The target is the cytochrome c-type biogenesis protein H Ig-like domain-containing protein from Nitrospirota.

Target sequence: MADKFLRRCGLLAFGVVLAVAASAQAEPAASVKPIGQSLAISGKVSIAPSLAGKGSATDTLFVFARETSGPPMPVAIMRATKKDLPFTFRLDDSNSMMPSRTLSSVAMVVIVARLSKSGQAMPQSGDLEGMSQPVKPGTDGVTIVIDRERP

Starting minibinder sequence: LLEKFEKMPPERKEKAIRKYQEYLKIMEKAFKEFVEEERKKNPNISDEELLKKFDEKHDLMRAEYEYDILN

Predicted starting complex, target first:
């Protein structure tokens, strides 16, 4: 219990935050106004021919948006597998990590596609990656080519 | 992260502390919002199941922050 908690760099605060959340049961979340018909980003992920033979068909494909400035915080995430390539994706507010910080609420993002050999979220040497140019929420036809290997 | 953080040179420790404090605030907010949303769907969900689901949903977000702190 505590070992995984400690390795997450002070995730001890989870216990405290969970207790606070239980105390806040009486406060409805209605003050948060999610935008259900908000802007999405859609496009296609492919893999460069020179890399196509690398990895396994079951390798995890992460597709996520992160803001172009500030902390490297993914605002929206989805998962697929290598066998789904070329992968047509749509990221919208249903993929957002936080109701108060949705894909449609940020100004500019980069879409990252990463093939993970381990299936783990932590980037590792040998993972394959590609990125879009900066795009705004609502952009269609975003093209991402997985074209580099992490050193 | 705590082990690698303590091994950093002193000048890098101060920058890493600021990043850690910022990311902790973000993760605490994410957890609070996650609990509120999840209890709408399942009012009787246990604390253990909440933590498990939160970890599974936010593992990439956490990994990206941890990588940034260490580099």
């Amino acid at each position: 219990m505590a070992d995984k908690f400690l390795r997450r760099c002070g995730l001890l605060a989870f216990g405290v935050v969970l207790a606070v959340a239980a105390s806040a049961q009486a406060e409805p979340a209605a003050s948060v106004k999610p935008i259900g018909q908000s802007l999405a980003i859609s496009g296609k992920v492919s893999i460069a021919p020179s890399l196509a033979g690398k990895g396994s068909a079951t390798d995890t494909l992460f597709v996520f948006a992160r803001e172009t400035s500030g902390p490297p915080m993914p605002v929206a995430i989805m998962r697929a597998t290598k066998k789904d390539l070329p992968f047509t994706f749509r990221l919208d507010d249903s993929n957002s990590m936080m109701p108060s910080r949705t894909l449609s609420s940020v100004a500019m993002v980069v879409i990252v596609a990463r093939l993970s050999k381990s299936g783990q979220a932590m980037p590792q040497s040998g993972d394959l990656e590609g990125m879009s140019q900066p795009v705004k929420p609502g952009t269609d036809g975003v093209t991402i080519v997985i074209d580099r290997e992490r050193p | 992260l705590l082990e690698k953080f303590e091994k950093m040179p002193p000048e890098r420790k101060e920058k890493a502390i600021r990043k850690y404090q910022e990311y902790l605030k973000i993760m605490e907010k994410a957890f609070k919002e996650f609990v509120e949303e999840e209890r709408k769907k399942n009012p009787n969900i246990s604390d253990e199941e909440l933590l498990k689901k939160f970890d599974e949903k936010h593992d990439l977000m956490r990994a990206e922050y941890e990588y940034d702190i260490l580099n």

All structures and binding outcomes here are computational predictions, and none has been measured.

## Design 1

Tyr65Phe/Tyr67Asp changes the binder's third helix, where Tyr65 lies against the target's Pro72 and Met73 and Tyr67 hydrogen-bonds to the target's Arg150. Predicted binding is improved, and this design becomes the baseline.

In a shifted pose, Phe65 keeps the Met73 contact, while Asp67 touches target Pro123 and forms a salt bridge with Arg150. A carboxylate probably suits that arginine better than a neutral hydroxyl, though neither swap is tested alone.

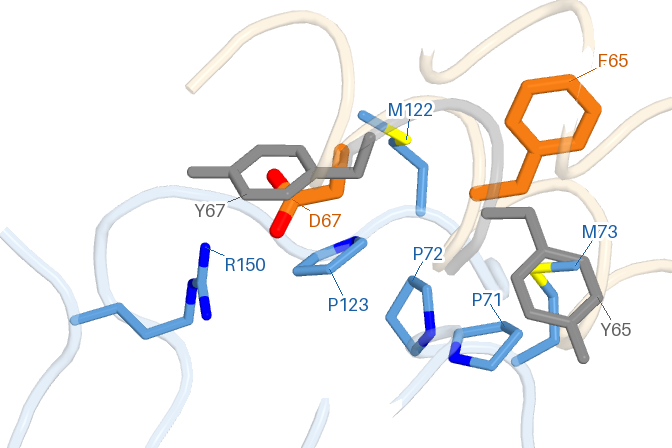
Tyr65Phe/Tyr67Asp near target Pro72, Met73, Pro123 and Arg150, with old side chains in gray, new ones in orange and target residues in blue. Throughout, dashed lines are the polar contacts of just the one model drawn; some don't hold up in repeat predictions, and the text doesn't count them.

## Design 2

Leu51Arg replaces a third-helix leucine that has no consistent contact with the target. The design ranks far better and is the new baseline.

Arg51 rests against Leu18 in the target's N-terminal helical region. The pose moves, bringing binder Ile17 and Leu24 onto target Leu6 and Val17, while binder Tyr23 and Ile26 leave target Met73. The gain may come from this wider engagement of nonpolar surface, since the arginine forms no salt bridge with the target.

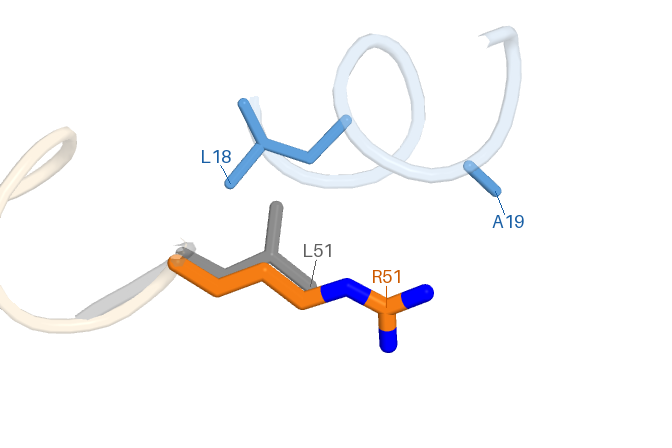
Leu51Arg beside target Leu18 and Ala19, with the old binder superimposed on the new pose.

## Design 3

Arg51Tyr/Glu64Ile alters the arginine on target Leu18 and a third-helix glutamate that touches target Phe64 and Pro74 and forms salt bridges with target Arg66 and Arg114. By the model, this design is far less likely to bind, so the baseline stays.

The binder cannot be placed reliably, leaving its new contacts unknown. Isoleucine cannot balance the target's arginines, which is a plausible cause, but the swap at 51 may also contribute.

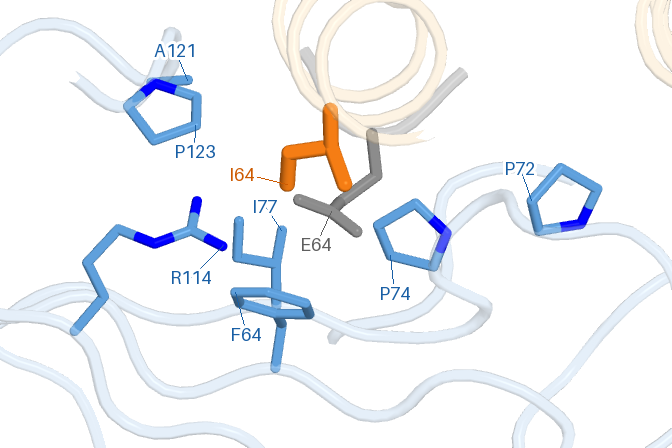
Glu64Ile among target Phe64, Pro74, Ile77 and Arg114.

## Design 4

Phe31Asn/Met61Tyr spans two helices. Phe31, in the second, contacts target Leu18 and Ala21, and Met61, in the third, sits among target Met73, Pro74 and Met97. Predicted binding is greatly reduced, and neither swap is kept.

Asn31 has no stable partner. Tyr61 retains the methionine's contacts, adding target Met98 and a hydrogen bond to the Pro74 backbone, and the pose shifts. Lost hydrophobic contact at 31, or the cost of fitting a ring at 61, may outweigh these additions.

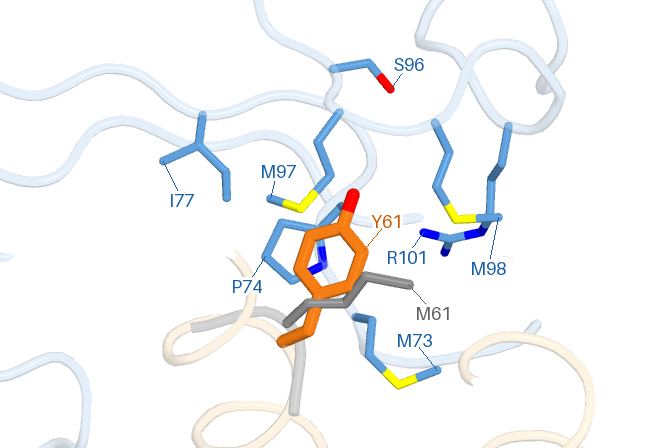
Met61Tyr with target Met73, Pro74, Met97 and Met98, the old binder overlaid on the new pose.

## Design 5

Lys29Gln changes a second-helix lysine lying along target Met98. The design ranks worse than the baseline and is dropped.

Gln29 still touches Met98, but the binder moves, and its Ile17, Glu22 and Arg62 lose target Leu6, Pro71 and Phe14, respectively. Lysine's charge or length may help maintain the pose, although the local contact does not explain the result.

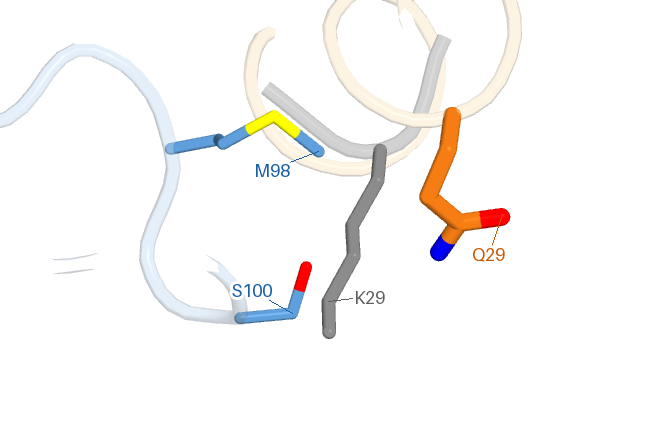
Lys29Gln next to target Met98 and Ser100.

## Design 6

Lys29Val/Asp68Tyr replaces the same lysine on target Met98, along with an aspartate near the end of the third helix that touches target Pro72. The pair is computed to be strongly unfavorable, and the baseline holds.

Val29 stays on Met98, and Tyr68 reaches target Pro71 as well as Pro72. In the altered pose, binder Tyr23 loses both prolines. The new ring may displace an existing contact, and design 5 suggests that removing Lys29 has its own cost.

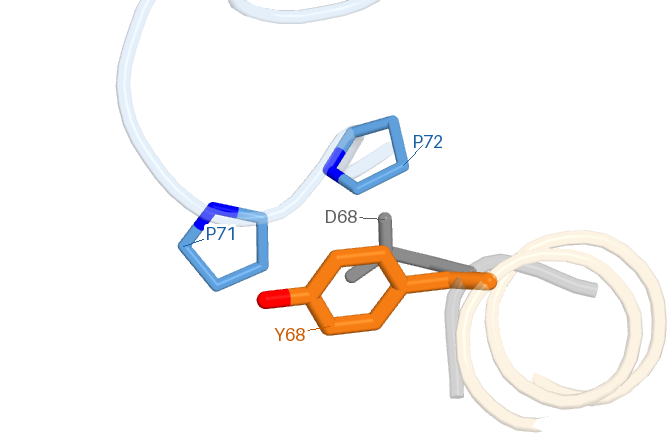
Asp68Tyr beside target Pro71 and Pro72.

## Design 7

Leu60Ala shortens a third-helix side chain nestled against target Phe64, Ile77 and Ala121. Predicted binding is reduced, so Leu60 stays.

Ala60 only grazes target Pro74, Ile77 and Ala121 and does not reach Phe64. A methyl group is probably too small to cover this hydrophobic patch on the target's strands.

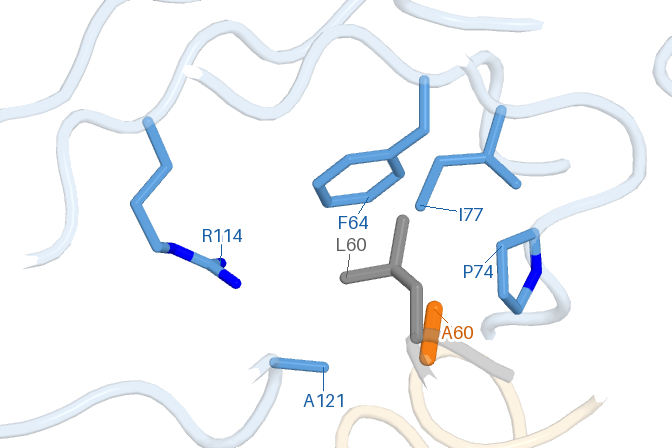
Leu60Ala facing target Phe64, Pro74, Ile77 and Ala121.

## Design 8

Glu33Asp/Phe65Tyr shortens a second-helix acid and restores the starting tyrosine at 65. Glu33 touches target Pro99 and hydrogen-bonds to the backbone and side chain of target Ser100, while Phe65 lies on target Pro72 and Met73. The design ranks far worse and is set aside.

The model finds no dependable arrangement for the complex. Aspartate may be too short to reach Ser100, and the added hydroxyl may suit its nonpolar neighbors poorly. The starting design does dock with Tyr65, however.

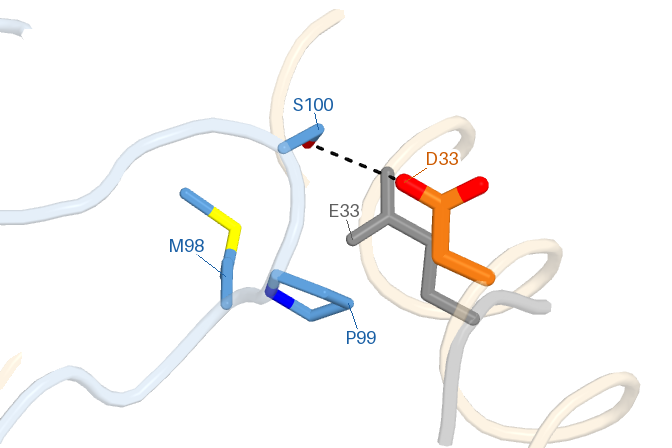
Glu33Asp near target Met98, Pro99 and Ser100.

## Design 9

Phe5Leu/Lys32Val/Arg51Ile/Asp67Phe involves all three binder helices. Phe5 contacts target Leu6, Lys32 brushes target Gln25, Arg51 meets target Leu18, and Asp67 touches target Pro123 while pairing with Arg150. Predicted binding falls sharply, and none of the swaps carries forward.

Leu5 keeps Leu6, Val32 skims target Val20 and Glu27, and Ile51 makes no lasting contact. Phe67 lies on target Met122 and Pro123 without the salt bridge. Undoing interactions gained at 51 and 67 is a likely reason, but the swaps cannot be separated.

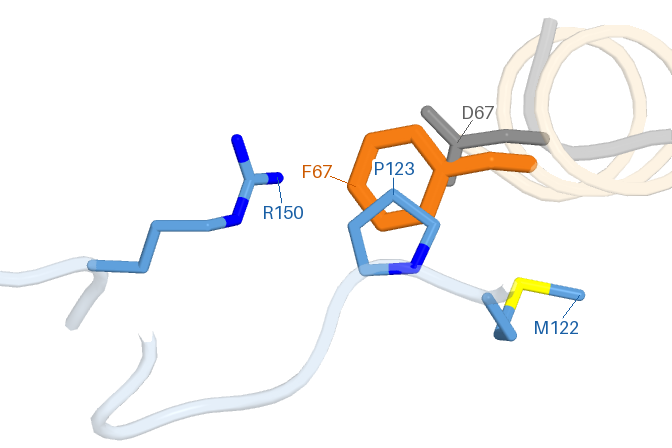
Asp67Phe with target Met122, Pro123 and Arg150.

## Design 10

Ala63Tyr/Phe65Tyr enlarges two third-helix residues. Ala63 sits against target Ala121 and Met122, and Phe65 against target Pro72 and Met73. The model rates this design much less likely to bind, leaving the baseline in place.

No trustworthy pose emerges. Tyrosine may not fit where alanine approaches the target loop. Phe65Tyr is also present in design 8, so it could contribute to both results.

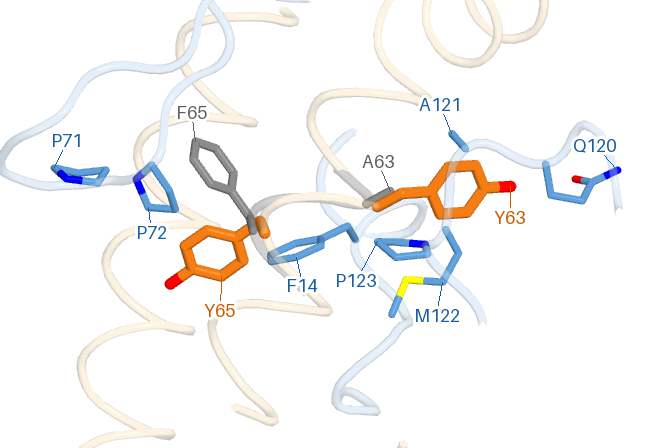
Ala63Tyr/Phe65Tyr superimposed on the earlier design's pose, near target Pro71, Pro72, Ala121 and Met122.

## Design 11

Arg62Gln removes the charge from a third-helix residue that leans on target Phe14. The swap is computed to be unfavorable and is not kept.

Gln62 still contacts Phe14, but the pose changes, and binder Glu22, Leu24 and Phe54 lose target Pro71, Val17 and Leu18, respectively. A cation can interact favorably with an aromatic ring, so the missing charge may matter.

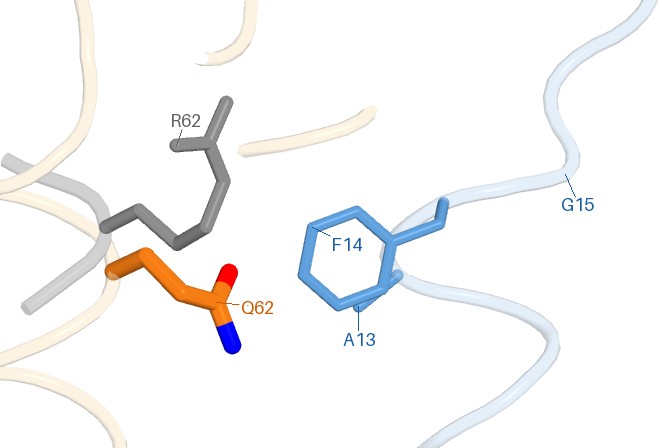
Arg62Gln alongside target Ala13, Phe14 and Gly15.

## Design 12

Arg62Lys exchanges the same arginine on target Phe14 for another basic residue. Predicted binding is essentially unchanged, and the baseline keeps Arg62.

Lys62 makes only glancing contact with Phe14, and binder Glu22, Leu24 and Phe31 lose contacts. Set beside the glutamine result, this suggests that positive charge matters more here than close contact with the ring.

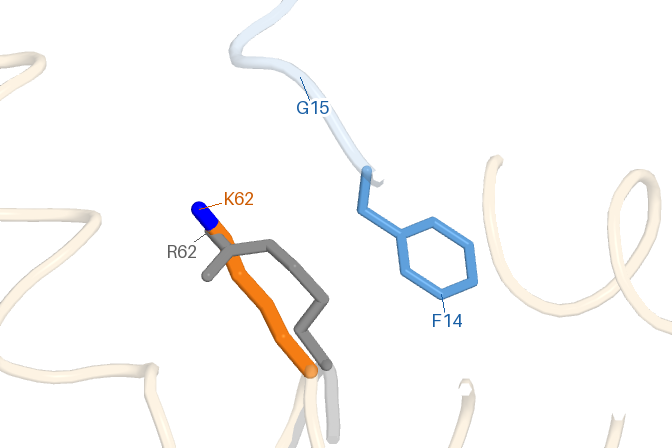
Arg62Lys beside target Phe14 and Gly15.

## Design 13

Leu1Met/Met8Phe/Ile17Met/His58Phe changes two loop and two helix positions. In the loops, Leu1 lightly touches target Leu11, and Met8 has no regular partner. Second-helix Ile17 contacts target Ala2 and Leu6, and third-helix His58 hydrogen-bonds to the backbone of target Met97. The design ranks better, and all four swaps enter the baseline.

Met1 and Phe8 make no persistent target contact, and Met17 keeps the isoleucine's partners. Phe58 trades the hydrogen bond for nonpolar contact with target Met97 and Met98, while binder Leu2 gains target Leu6. Aromatic rings pair well with methionine, making Phe58 a plausible contributor, though its effect is not isolated.

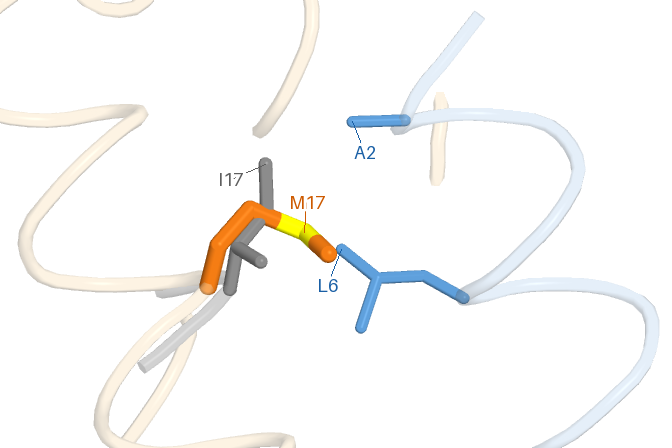
Ile17Met next to target Ala2 and Leu6.

## Design 14

Leu24Met/Asp59Val/Leu60Val/Arg62Asn replaces a second-helix leucine, now without a steady partner, and three third-helix residues. Asp59 forms a salt bridge with target Arg79 and touches Ala121, Leu60 covers target Phe64, Ile77 and Ala121, and Arg62 meets target Phe14. Predicted binding is reduced relative to the new baseline, which stands.

Met24 reaches target Leu11 and Phe14, and Val60 adds target Phe62 and Pro74. Asn62 touches target Leu11 and Leu12, hydrogen-bonding to the Leu11 backbone. Val59 keeps only Ala121. Losing the salt bridge and the charge at 62 may outweigh the added contacts.

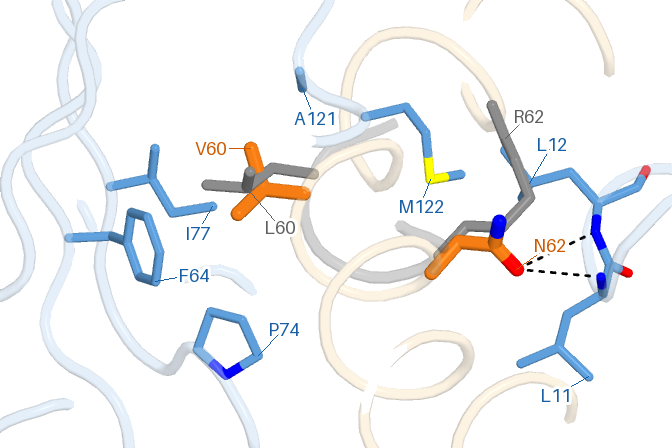
Leu60Val/Arg62Asn among target Leu11, Leu12, Phe64, Pro74, Ile77 and Ala121.

## Design 15

Met27Phe/Asp59Glu changes a second-helix methionine on target Phe14 and lengthens the acid paired with target Arg79. The design ranks worse and is not carried forward.

Phe27 remains on Phe14. Glu59 touches target Ala121 and hydrogen-bonds to its backbone, but no longer pairs with Arg79. Design 14 loses the same bridge, suggesting that aspartate's length matters along with its charge, though both designs include other swaps.

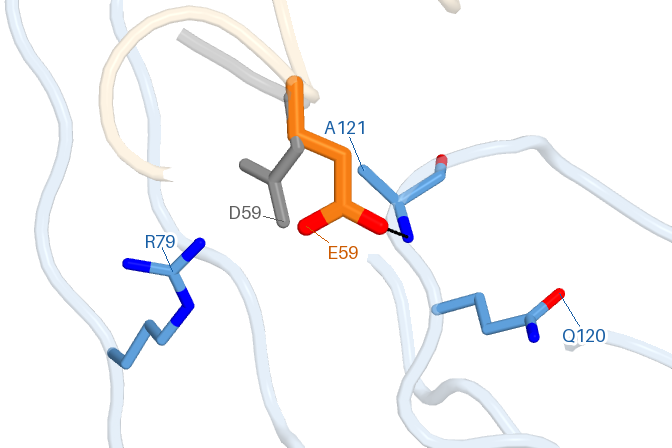
Asp59Glu near target Arg79, Gln120 and Ala121.

## Design 16

Leu2Phe/Ile26Phe/Phe31Ala/Glu37Asp alters the binder's first two helices. Leu2 contacts target Leu6 and Arg7, Ile26 target Pro71 and Met73, Phe31 target Val17 and Leu18, and Glu37 target Pro99. The combination is computed to be highly unfavorable, and the baseline is retained.

Phe2 moves to target Gly10, and Phe26 keeps the isoleucine's partners. Ala31 and Asp37 hardly reach Leu18 and Pro99, respectively. The shorter side chains may account for the loss. Design 4 also removes Phe31 and ranks far worse, but neither design isolates that position.

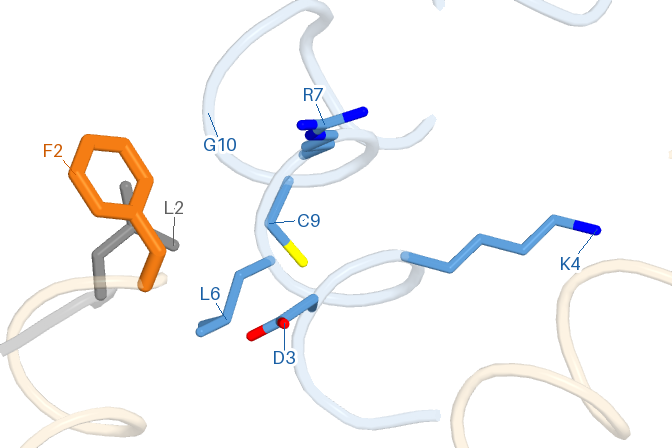
Leu2Phe with target Leu6, Arg7 and Gly10.

## The resulting binder

Design 13 is the best overall and ranks far better than the start, with a confidently predicted interface. It carries Leu1Met/Met8Phe/Ile17Met/Leu51Arg/His58Phe/Tyr65Phe/Tyr67Asp.

Final sequence: MLEKFEKFPPERKEKAMRKYQEYLKIMEKAFKEFVEEERKKNPNISDEELRKKFDEKFDLMRAEFEDDILN

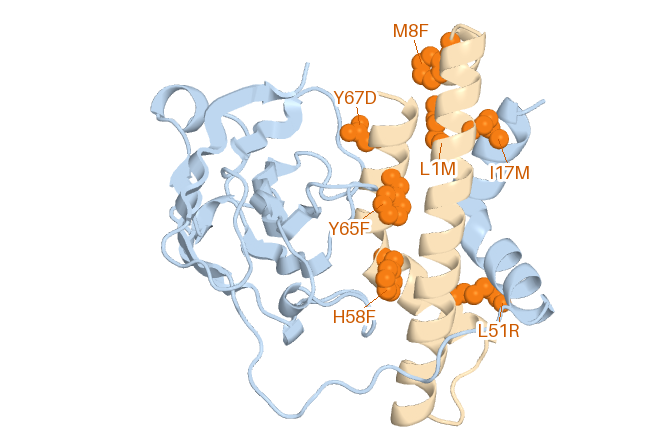
The whole final complex, with the target in pale blue, the binder in pale orange and side chains that differ from the start as orange spheres.

## What this target wants

The predictions favor a third helix that combines hydrophobic contact with well-placed acids. Binder Leu60 covers target Phe64 and Ile77, while binder Phe58, Met61 and Phe65 meet the target's methionine- and proline-rich loops. Position 63 appears to need a small side chain. Binder Asp59 pairs with target Arg79, Glu64 with target Arg66 and Arg114, and Asp67 with target Arg150.

On the second helix, the model favors keeping Lys29 against target Met98 and Glu33 within hydrogen-bonding reach of target Ser100. Nonpolar binder residues at 2, 5, 17, 27 and 31 cover the target's N-terminal helical region, where position 62 does best with arginine or lysine. Arginine at 51 gives the clearest predicted gain, although it has no steady target contact in the final complex and may act indirectly.

The predictions argue against shrinking Leu60 or neutralizing Lys29 or Arg62. Less certainly, because the evidence comes from combined swaps, they also disfavor breaking the salt bridges, shortening Phe31 or Glu33, and placing tyrosine at 61, 63, 65 or 68.